# Nanobody design against a tRNA uridine(34) hydroxylase N-terminal domain-containing protein

The target was a tRNA uridine(34) hydroxylase N-terminal domain-containing protein from Gammaproteobacteria.

Target sequence: MTTTLQTPPIVVAALYKFVTLSDFEALREPLRQTMLDNDVKGTLLLAKEGINGTVAGSREGIDGLLAWLTADPRLADIDHKESYCDETPFYRTKVKLKRDRHVRRARYRSQRHCRYLC

Starting nanobody, numbered sequentially along the chain: DVQLVESGGGLVHPGGSLRLSCAASGRTDGIIIMGWFRQAPGKDREFVAAIYWSGGRTYYADSVQGRFTISRDNDKNSVYLQMNSLKPEDTAVYYCAAWSADGGDSPYFFDMYWGRGTQVTVSS

Here is the predicted structure of the unmutated complex.
């Protein structure tokens, strides 16, 4: 007799919106801290032209991040696409500024093994 | 990579109309959003309008709401910006922009692509 407990799925969210963010540099630290507070991993890119990236966390963590983002009227209607994975695809939390030419966008392996392809 | 080519710019009197087009080519199957930004002389580039590829939702900067309409061609990777009731303050270079997963090593990062811009001049 063996009972197998199901672990909660990892929520993977792709976030993106075009919008003028004149203060994008100042958003970096609060956004990064919010991701950390919600145990959300992955990378979000900030630029004067908006925000995009892919992150992963628990259902509650992703919801917390989205609540913080959408409290800003400029981001209230940010679109996102969600999928689910058996294991987290990320182990670091990063918020990067687009003007940063030395930052690599592709720092992790593809999610091709996830049964919910993004 | 994705290539974006704008057309339709020109000179028009205040109150007039113009229609901008942007055709996307190359590896376009990863496009998630397309839109328009503009840059007036001596000013920073600013957002104008966008259309989400999935679902087709549109949204606009406050300064153009009600005057500009963004749309897409369902059969092509093209977007259009219908600009009505043009004002001198709409004078700018208009840039087509796209975010696409096709340009990155990962489906979770979206690379920014820009056209070279098309000039719109609204002058008496």
């Amino acid at each position: 007799m063996t009972t197998t407990l199901q672990t909660p799925p990892i929520v993977v969210a792709a976030l993106y919106k075009f919008v003028t963010l004149s203060d994008f540099e100042a958003l970096r630290e609060p956004l990064r801290q919010t991701m950390l507070d919600n145990d959300v991993k992955g990378t979000l890119l900030l630029a004067k032209e908006g925000i995009n990236g892919t992150v992963a966390g628990s259902r509650e963590g992703i919801d917390g991040l989205l609540a913080w983002l959408t409290a800003d009227p400029r981001l209230a209607d940010i679109d996102h696409k969600e999928s689910y994975c058996d294991e987290t695809p990320f182990y670091r939390t990063k918020v990067k500024l687009k003007r940063d030419r030395h930052v690599r966008r592709a720092r992790y392996r593809s999610q091709r093994h996830c049964r919910y392809l993004c | 990579d994705v290539q974006l080519v704008e057309s339709g710019g020109g000179l028009v009197h205040p109150g007039g109309s113009l229609r901008l087009s942007c055709a996307a080519s190359g590896r376009t199957d990863g496009i998630i959003i397309m839109g328009w930004f503009r840059q007036a002389p001596g000013k920073d580039r600013e957002f104008v309008a966008a259309i989400y590829w999935s679902g087709g939702r549109t949204y606009y900067a406050d300064s153009v709401q009600g005057r500009f309409t963004i749309s897409r061609d369902n059969d092509k990777n093209s977007v259009y910006l219908q600009m009505n009731s043009l004002k001198p303050e709409d004078t700018a270079v208009y840039y087509c922009a796209a975010w696409s997963a096709d340009g990155g090593d990962s489906p979770y990062f979206f690379d920014m692509y820009w056209g070279r811009g098309t000039q719109v001049t609204v002058s008496s």

All structures and effects on binding described here were predicted by computer, and none was measured.

## Side chains around target F18

The first design combined A50I/W99Y/M112F. Binder A50, in CDR2, lay against target F18. In CDR3, W99 covered target Y16, K17, F18, G50, I51 and N52, while M112 touched F18 and E49. Together the swaps were expected to hurt badly, and the starting sequence remained the working design. No reliable pose emerged. Reshaping so many neighbors of F18 at once may have spoiled the fit around its ring, but no single swap could be blamed.

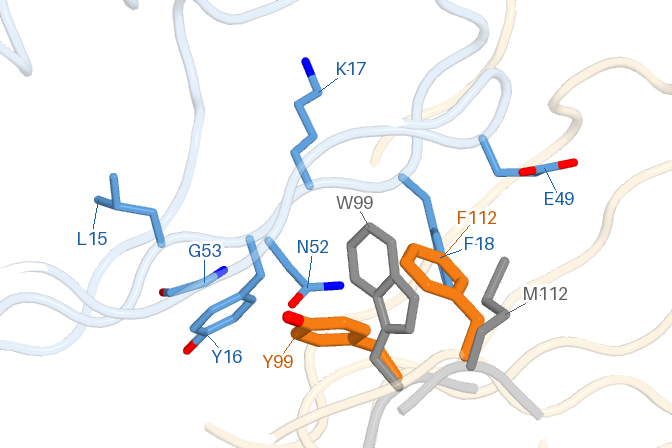
W99Y and M112F, overlaid on the earlier pose near target Y16, F18 and N52, with old side chains in gray, new ones in orange and target residues in blue. Each close-up shows one of several predicted models, with close polar atoms joined by dashes; only those that persist from model to model count as bonds in the text.

The next design made only W99I, replacing the broad indole that reached from target Y16 to N52 with a branched aliphatic side chain. This was expected to enhance affinity, and it became the working design. The binder shifted, and I99 packed only against target F18. Binder D44 drew against target K48, while F110 lost target N52 and M112 lost target E49. A shorter reach thus accompanied a better prediction, perhaps because isoleucine let the surfaces settle more comfortably around F18.

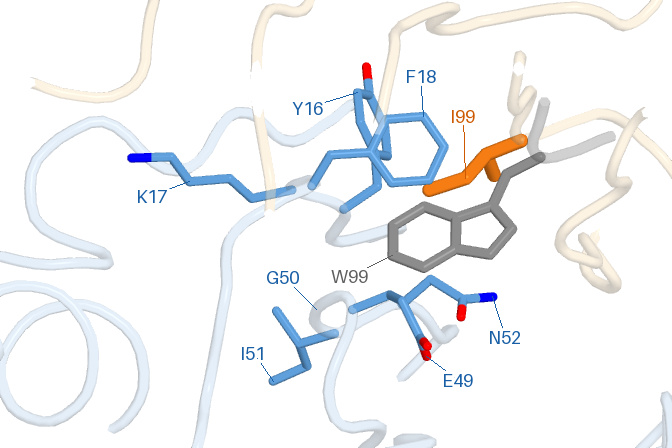
W99I beside target Y16, F18 and N52.

A97Y placed a large aromatic residue at the base of CDR3, where the binder's alanine had touched target F18. The swap was computed to be strongly unfavorable and was dropped. The complex could not be placed with confidence. If a methyl group already reached F18, there was probably no room for a phenol ring.

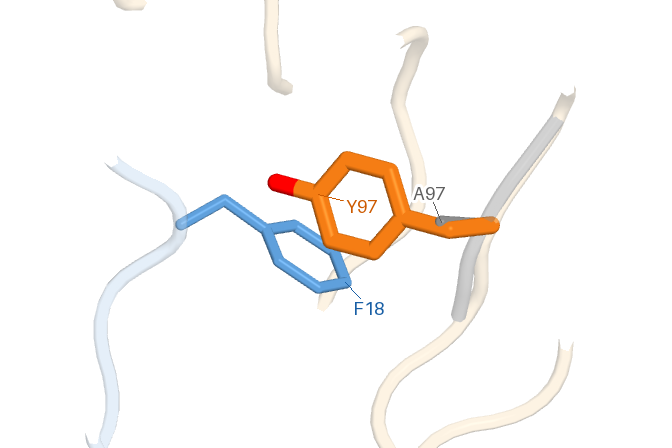
A97Y, overlaid on the earlier pose beside target F18.

## CDR3 and its neighbors in CDR1

S106G/D111Y/M112F altered the latter part of CDR3. Binder S106 had no lasting contact with the target, D111 formed a salt bridge with target R105, and M112 rested on target F18. The combination was expected to reduce affinity sharply and was not kept. In a shifted pose, G106 stayed free of the target, Y111 lay against target R107, and F112 met target F18 and N52. Binder I99 and F110 gained target Y16, but Y52 lost it, and R57 lost its hydrogen bond to the backbone of target D77. Giving up a charge pair and loosening the loop with glycine were both plausible costs.

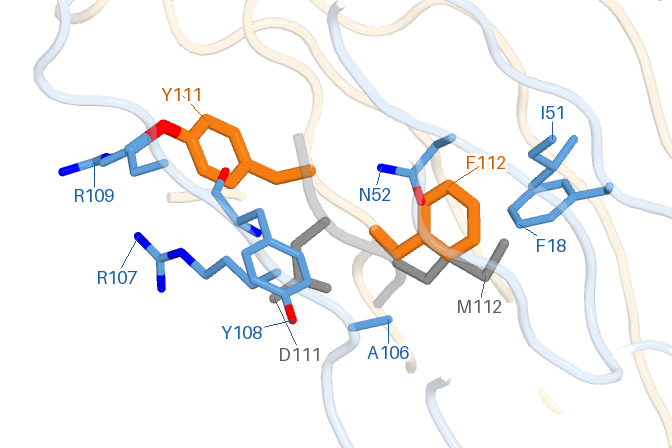
D111Y and M112F among target F18, N52 and R107.

Another design carried I32G/F109D/M112F. Binder I32, in CDR1, packed against target Y16, F109 against target A106 and R107, and M112 against F18. These swaps were expected to hurt, so the working design stood. As the binder moved, G32 only grazed Y16 and D109 made no persistent contact, although F112 spread across target F18, E49, G50 and N52. Binder I33 reached Y16, and Y52 formed hydrogen bonds to the backbones of target Y16 and D79. The lost hydrophobic packing at positions 32 and 109 may have outweighed these gains.

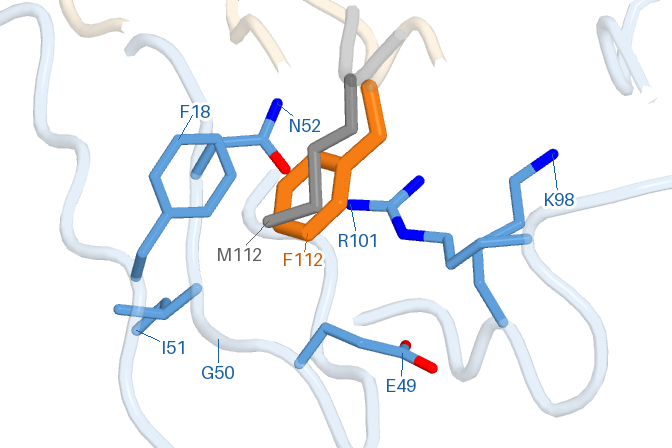
M112F with target F18, E49, G50 and N52.

I99V shortened the binder isoleucine resting on target F18 by a single carbon. The model expected a large reduction in affinity, and isoleucine was retained. Valine still touched F18, though the pose shifted, so the contacts did not explain the size of the penalty. Since isoleucine had also outperformed tryptophan, the position seemed to call for a closely matched volume.

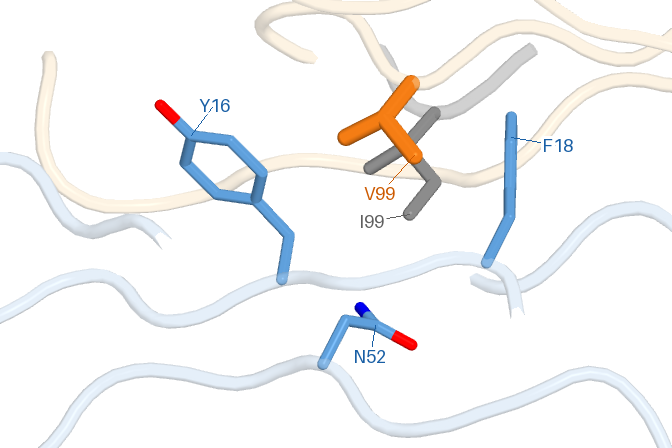
I99V near target Y16, F18 and N52.

## CDR2 beside target Y16 and D79

Binder Y52 packed against target Y16 and D79, and Y52M exchanged its ring for a flexible thioether chain. This was computed to be highly unfavorable, and the swap was discarded. No dependable pose was found. Methionine kept hydrophobic character but lacked the flat face and hydroxyl group of tyrosine, either of which might have steadied this edge of the interface.

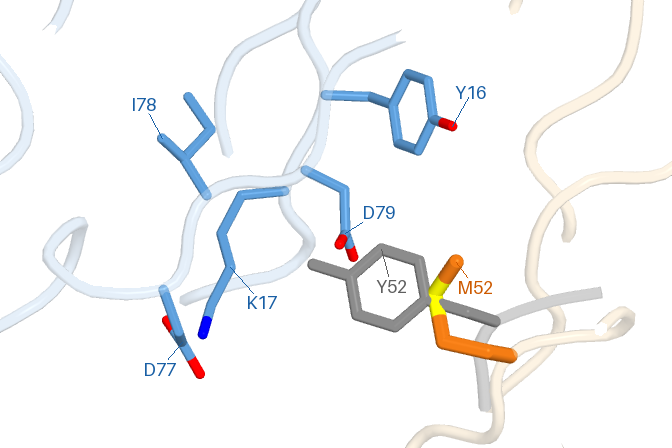
Y52M near target Y16, D77 and D79.

Y52W offered the same target residues, Y16 and D79, a larger ring system. It was expected to reduce affinity, though less severely than methionine, and tyrosine stayed. Tryptophan preserved the packing, and binder I99 gained Y16. However, the pose shifted, and binder R57 lost both its salt bridge with target D77 and its hydrogen bond to that residue's backbone. The extra bulk may have pulled CDR2 out of alignment.

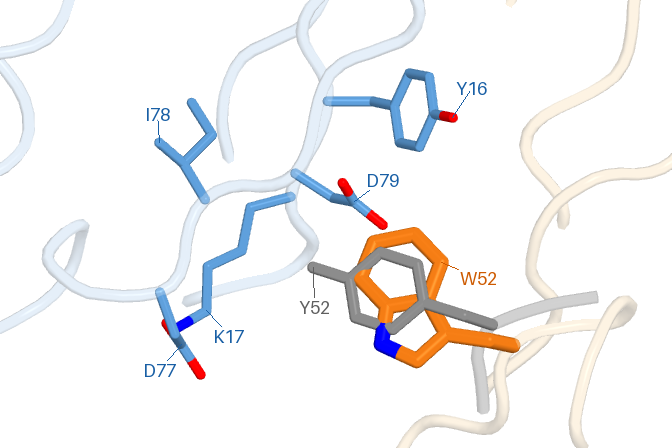
Y52W beside target Y16, D77 and D79.

With Y52Q, a polar amide took the place of the ring that lay on target Y16 and D79. The swap was expected to hurt considerably and was rejected. Q52 formed a hydrogen bond with D79 but no longer packed on Y16, which binder I33 now touched. Binder R57 lost its bond to the target D77 backbone, and Y59 lost both its contact with target K17 and its bond to the F18 backbone. The new polar contact apparently could not replace the support that the ring gave to CDR2.

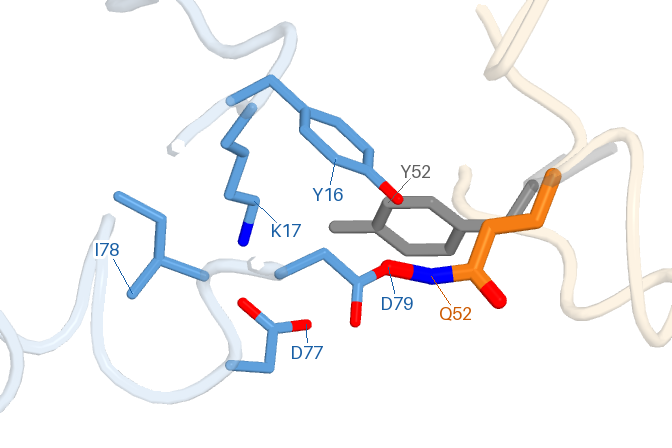
Y52Q with target Y16, K17 and D79.

Y52L set a branched hydrocarbon in the tyrosine's place against target Y16 and D79. Its computed effect was very unfavorable, leaving the working design unchanged. Leucine kept that packing, and new contacts included a salt bridge from binder R57 to target D79. Yet the hydrogen bonds from binder R57 and Y59 to the backbones of target D77 and F18 disappeared. Taken together, these swaps suggested that position 52 needed an aromatic ring, preferably of tyrosine's size.

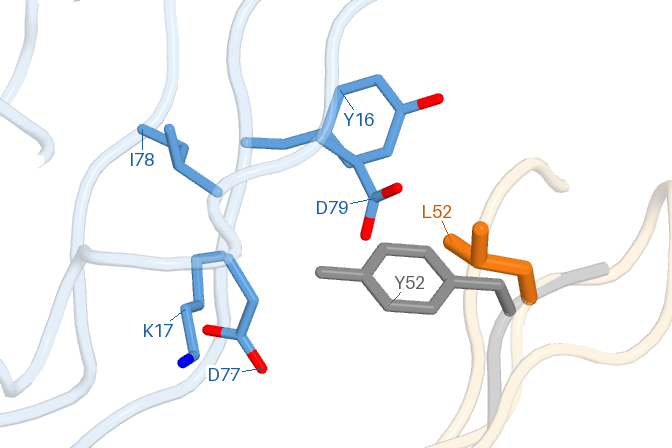
Y52L against target Y16 and D79, with D77 nearby.

## The target surface around V12, F90 and R107

Y59W/Y108W/F109Y enlarged several of the binder's aromatic residues. Y59 touched target K17 and F18 and bonded to the F18 backbone. Binder Y108 lay against target V12, T54, P89, F90 and C114, with a backbone hydrogen bond to T54, and F109 touched target A106 and R107. A steep loss of affinity was expected, and none of the swaps was carried forward. In the altered pose, W59 kept K17 and the hydrogen bond but lost its packing on F18. W108 retained V12, T54 and F90 while reaching target C85, Y116 and C118, and Y109 moved to target F90, C114 and Y116. Binder R57 again lost the D77 backbone. The larger side chains may have found new partners at the expense of the overall fit.

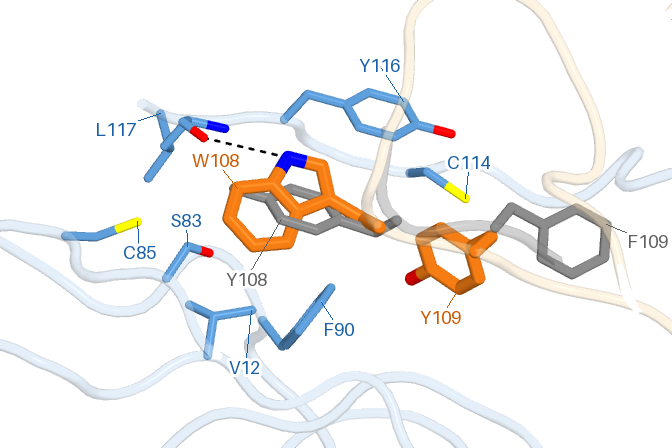
Y108W and F109Y among target V12, F90, C114 and Y116.

The following design was A97Q/D102E/F109E. Binder A97 touched target F18, D102 formed a salt bridge with target R107, and F109 packed against target A106 and R107. The set was computed to be markedly unfavorable and was abandoned. It yielded no trustworthy pose. Glutamates might have suited the nearby arginines, but glutamine could have crowded F18, as tyrosine seemed to at position 97. These effects could not be separated.

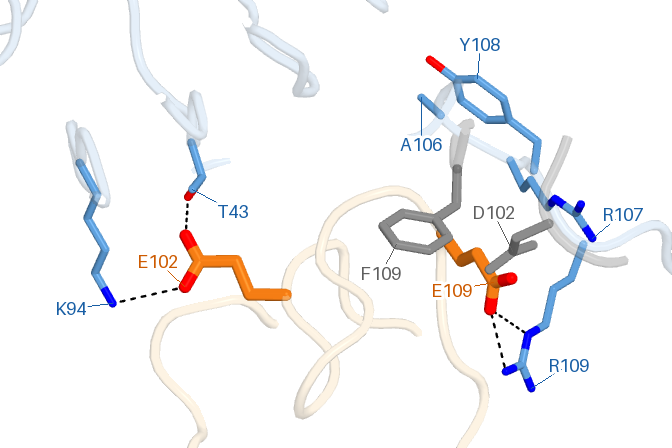
D102E and F109E near target A106, R107 and R109.

Y108Q removed the binder ring that contacted target V12, T54, P89, F90 and C114. This was expected to hurt, and the tyrosine was kept. The pose moved, with Q108 retaining the backbone hydrogen bond to T54, bonding to target S83 and touching target L117. Binder F109 also reached target R112. The packing on V12, P89 and F90 was gone, suggesting that this largely nonpolar patch was better served by a ring than by an amide.

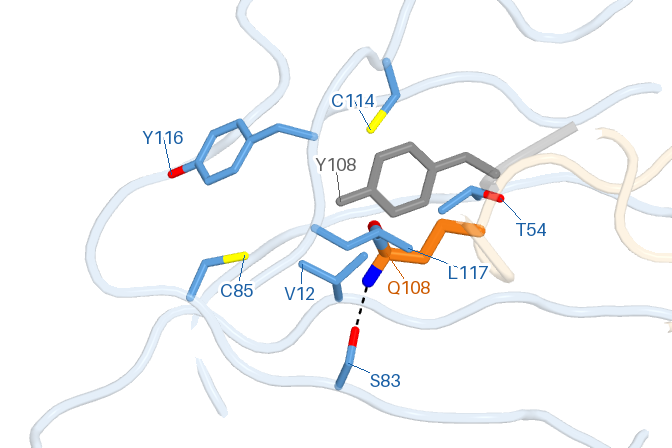
Y108Q near target V12, T54, S83 and L117.

## The base and body of CDR3

A97G took away the binder methyl group that pressed on target F18. The swap was expected to help, and it joined W99I in the working design. Glycine hardly touched F18, but framework W114 of the binder now packed against that ring. Binder F37 gained target V19, and Y52 formed a hydrogen bond to the target Y16 backbone. Clearing space probably allowed F18 to sit more snugly among the surrounding residues, consistent with the penalty computed for tyrosine here.

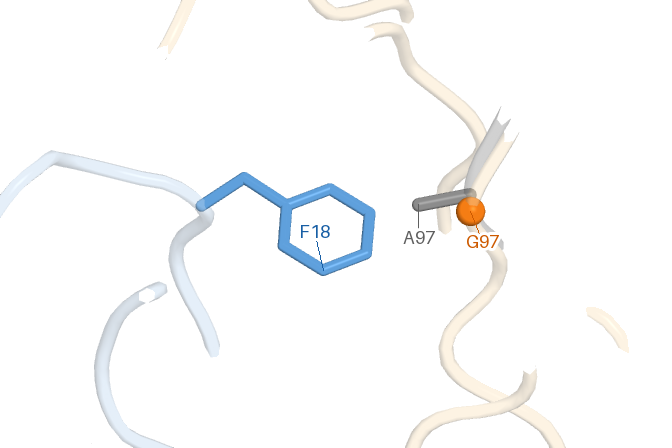
A97G beside target F18.

G35R/A98T/I99Q introduced polar side chains in the same neighborhood. Binder G35, in CDR1, and A98 made only glancing contact with target F18, while I99 packed against F18 and N52. The design was expected to reduce affinity greatly and was set aside. No credible pose was obtained. Burying a long, charged arginine beside a phenyl ring would probably be costly, as would losing the isoleucine, though neither swap was tested alone.

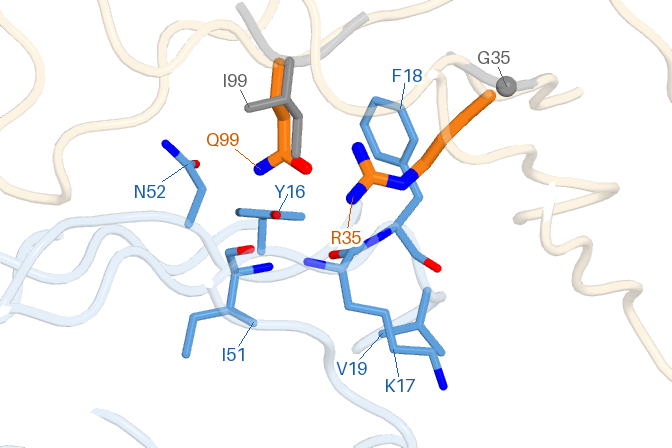
G35R and I99Q, overlaid on the earlier pose near target Y16, F18 and N52.

G97L put a hydrophobic side chain where the binder's glycine barely reached target F18. It was computed to be strongly unfavorable, so glycine remained. L97 did pack against target F18 and E49, but the pose shifted. Binder R45 lost its packing on target E49, S106 lost target Y108, and F109 lost target R105. Leucine probably acted as a wedge, in keeping with a preference at this position for glycine over alanine and for alanine over tyrosine.

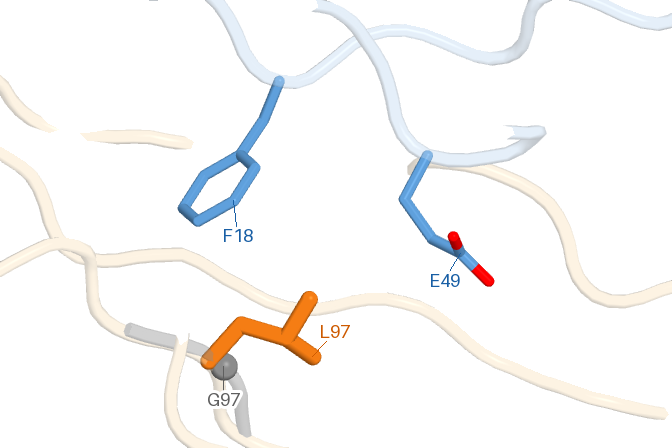
G97L with target F18 and E49.

P107Y/F110I/M112F reworked the body of CDR3. Binder P107 had no consistent target contact, F110 made a backbone hydrogen bond to target N52, and M112 touched target F18, E49 and G50. Together these swaps were expected to enhance affinity, and all were adopted. In the new pose, Y107 occupied the patch of target V12, T54, P89, F90 and C114 that binder Y108 had covered in earlier designs. Y108 lay against target K81, keeping its backbone bond to T54. I110 kept the N52 bond and packed on target A14, Y16 and N52, while F112 met F18 and N52. Binder I33 and I99 gained Y16 and I32 gained K81, although F37 lost V19, A50 lost F18, and Y52 lost its bond to the Y16 backbone. The rearranged loop may have covered the target's strands more fully. No swap could be credited alone, and M112F had also appeared in unfavorable combinations.

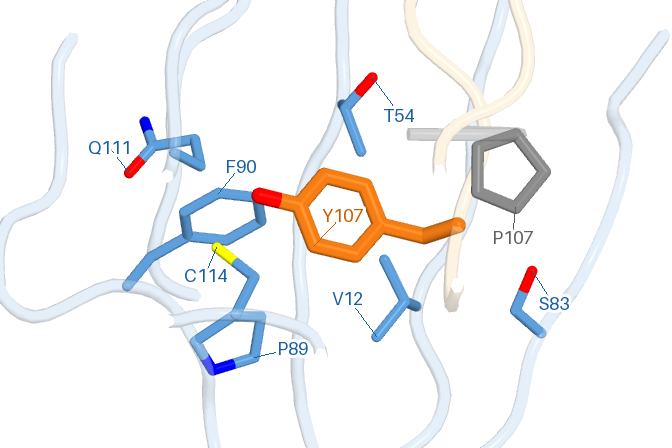
P107Y near target V12, T54, P89 and F90, with the previous binder overlaid on the new pose.

## What the target asks of a binder

The best design carried A97G/W99I/P107Y/F110I/M112F. It had a confidently modelled interface and was expected to bind far better than the starting nanobody.

Final sequence: DVQLVESGGGLVHPGGSLRLSCAASGRTDGIIIMGWFRQAPGKDREFVAAIYWSGGRTYYADSVQGRFTISRDNDKNSVYLQMNSLKPEDTAVYYCGAISADGGDSYYFIDFYWGRGTQVTVSS

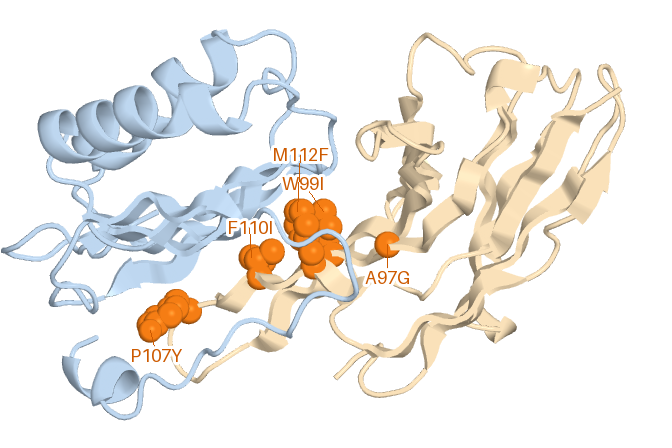
The final complex, with the target in pale blue, the binder in pale orange and side chains that differ from the start as orange spheres.

The predictions favored a close-fitting hydrophobic enclosure for target F18, formed by binder I33, F37, F47, I99, F112 and W114. Glycine at position 97 appeared to leave the necessary room, and isoleucine at 99 was preferred to both tryptophan and valine. Binder I32, I33, I99 and I110 covered neighboring target Y16. The target patch around V12, P89 and F90 favored an aromatic ring, supplied in the end by binder Y107. Tyrosine was also the preferred residue at binder position 52, although it was not among the final pose's steady contacts.

Polar contacts surrounded this core. Binder D44, R45 and R57 paired with target K48, E49 and D77, respectively, and hydrogen bonds involving backbone atoms joined the binder to target F18, T20, N52, T54 and S83. The predictions argued against bulk at binder position 97, nonaromatic residues at 52, and glutamine in place of the ring covering V12 and F90. They also gave no support to adding large or charged side chains beside F18, where fit appeared to matter more than the amount of surface touched.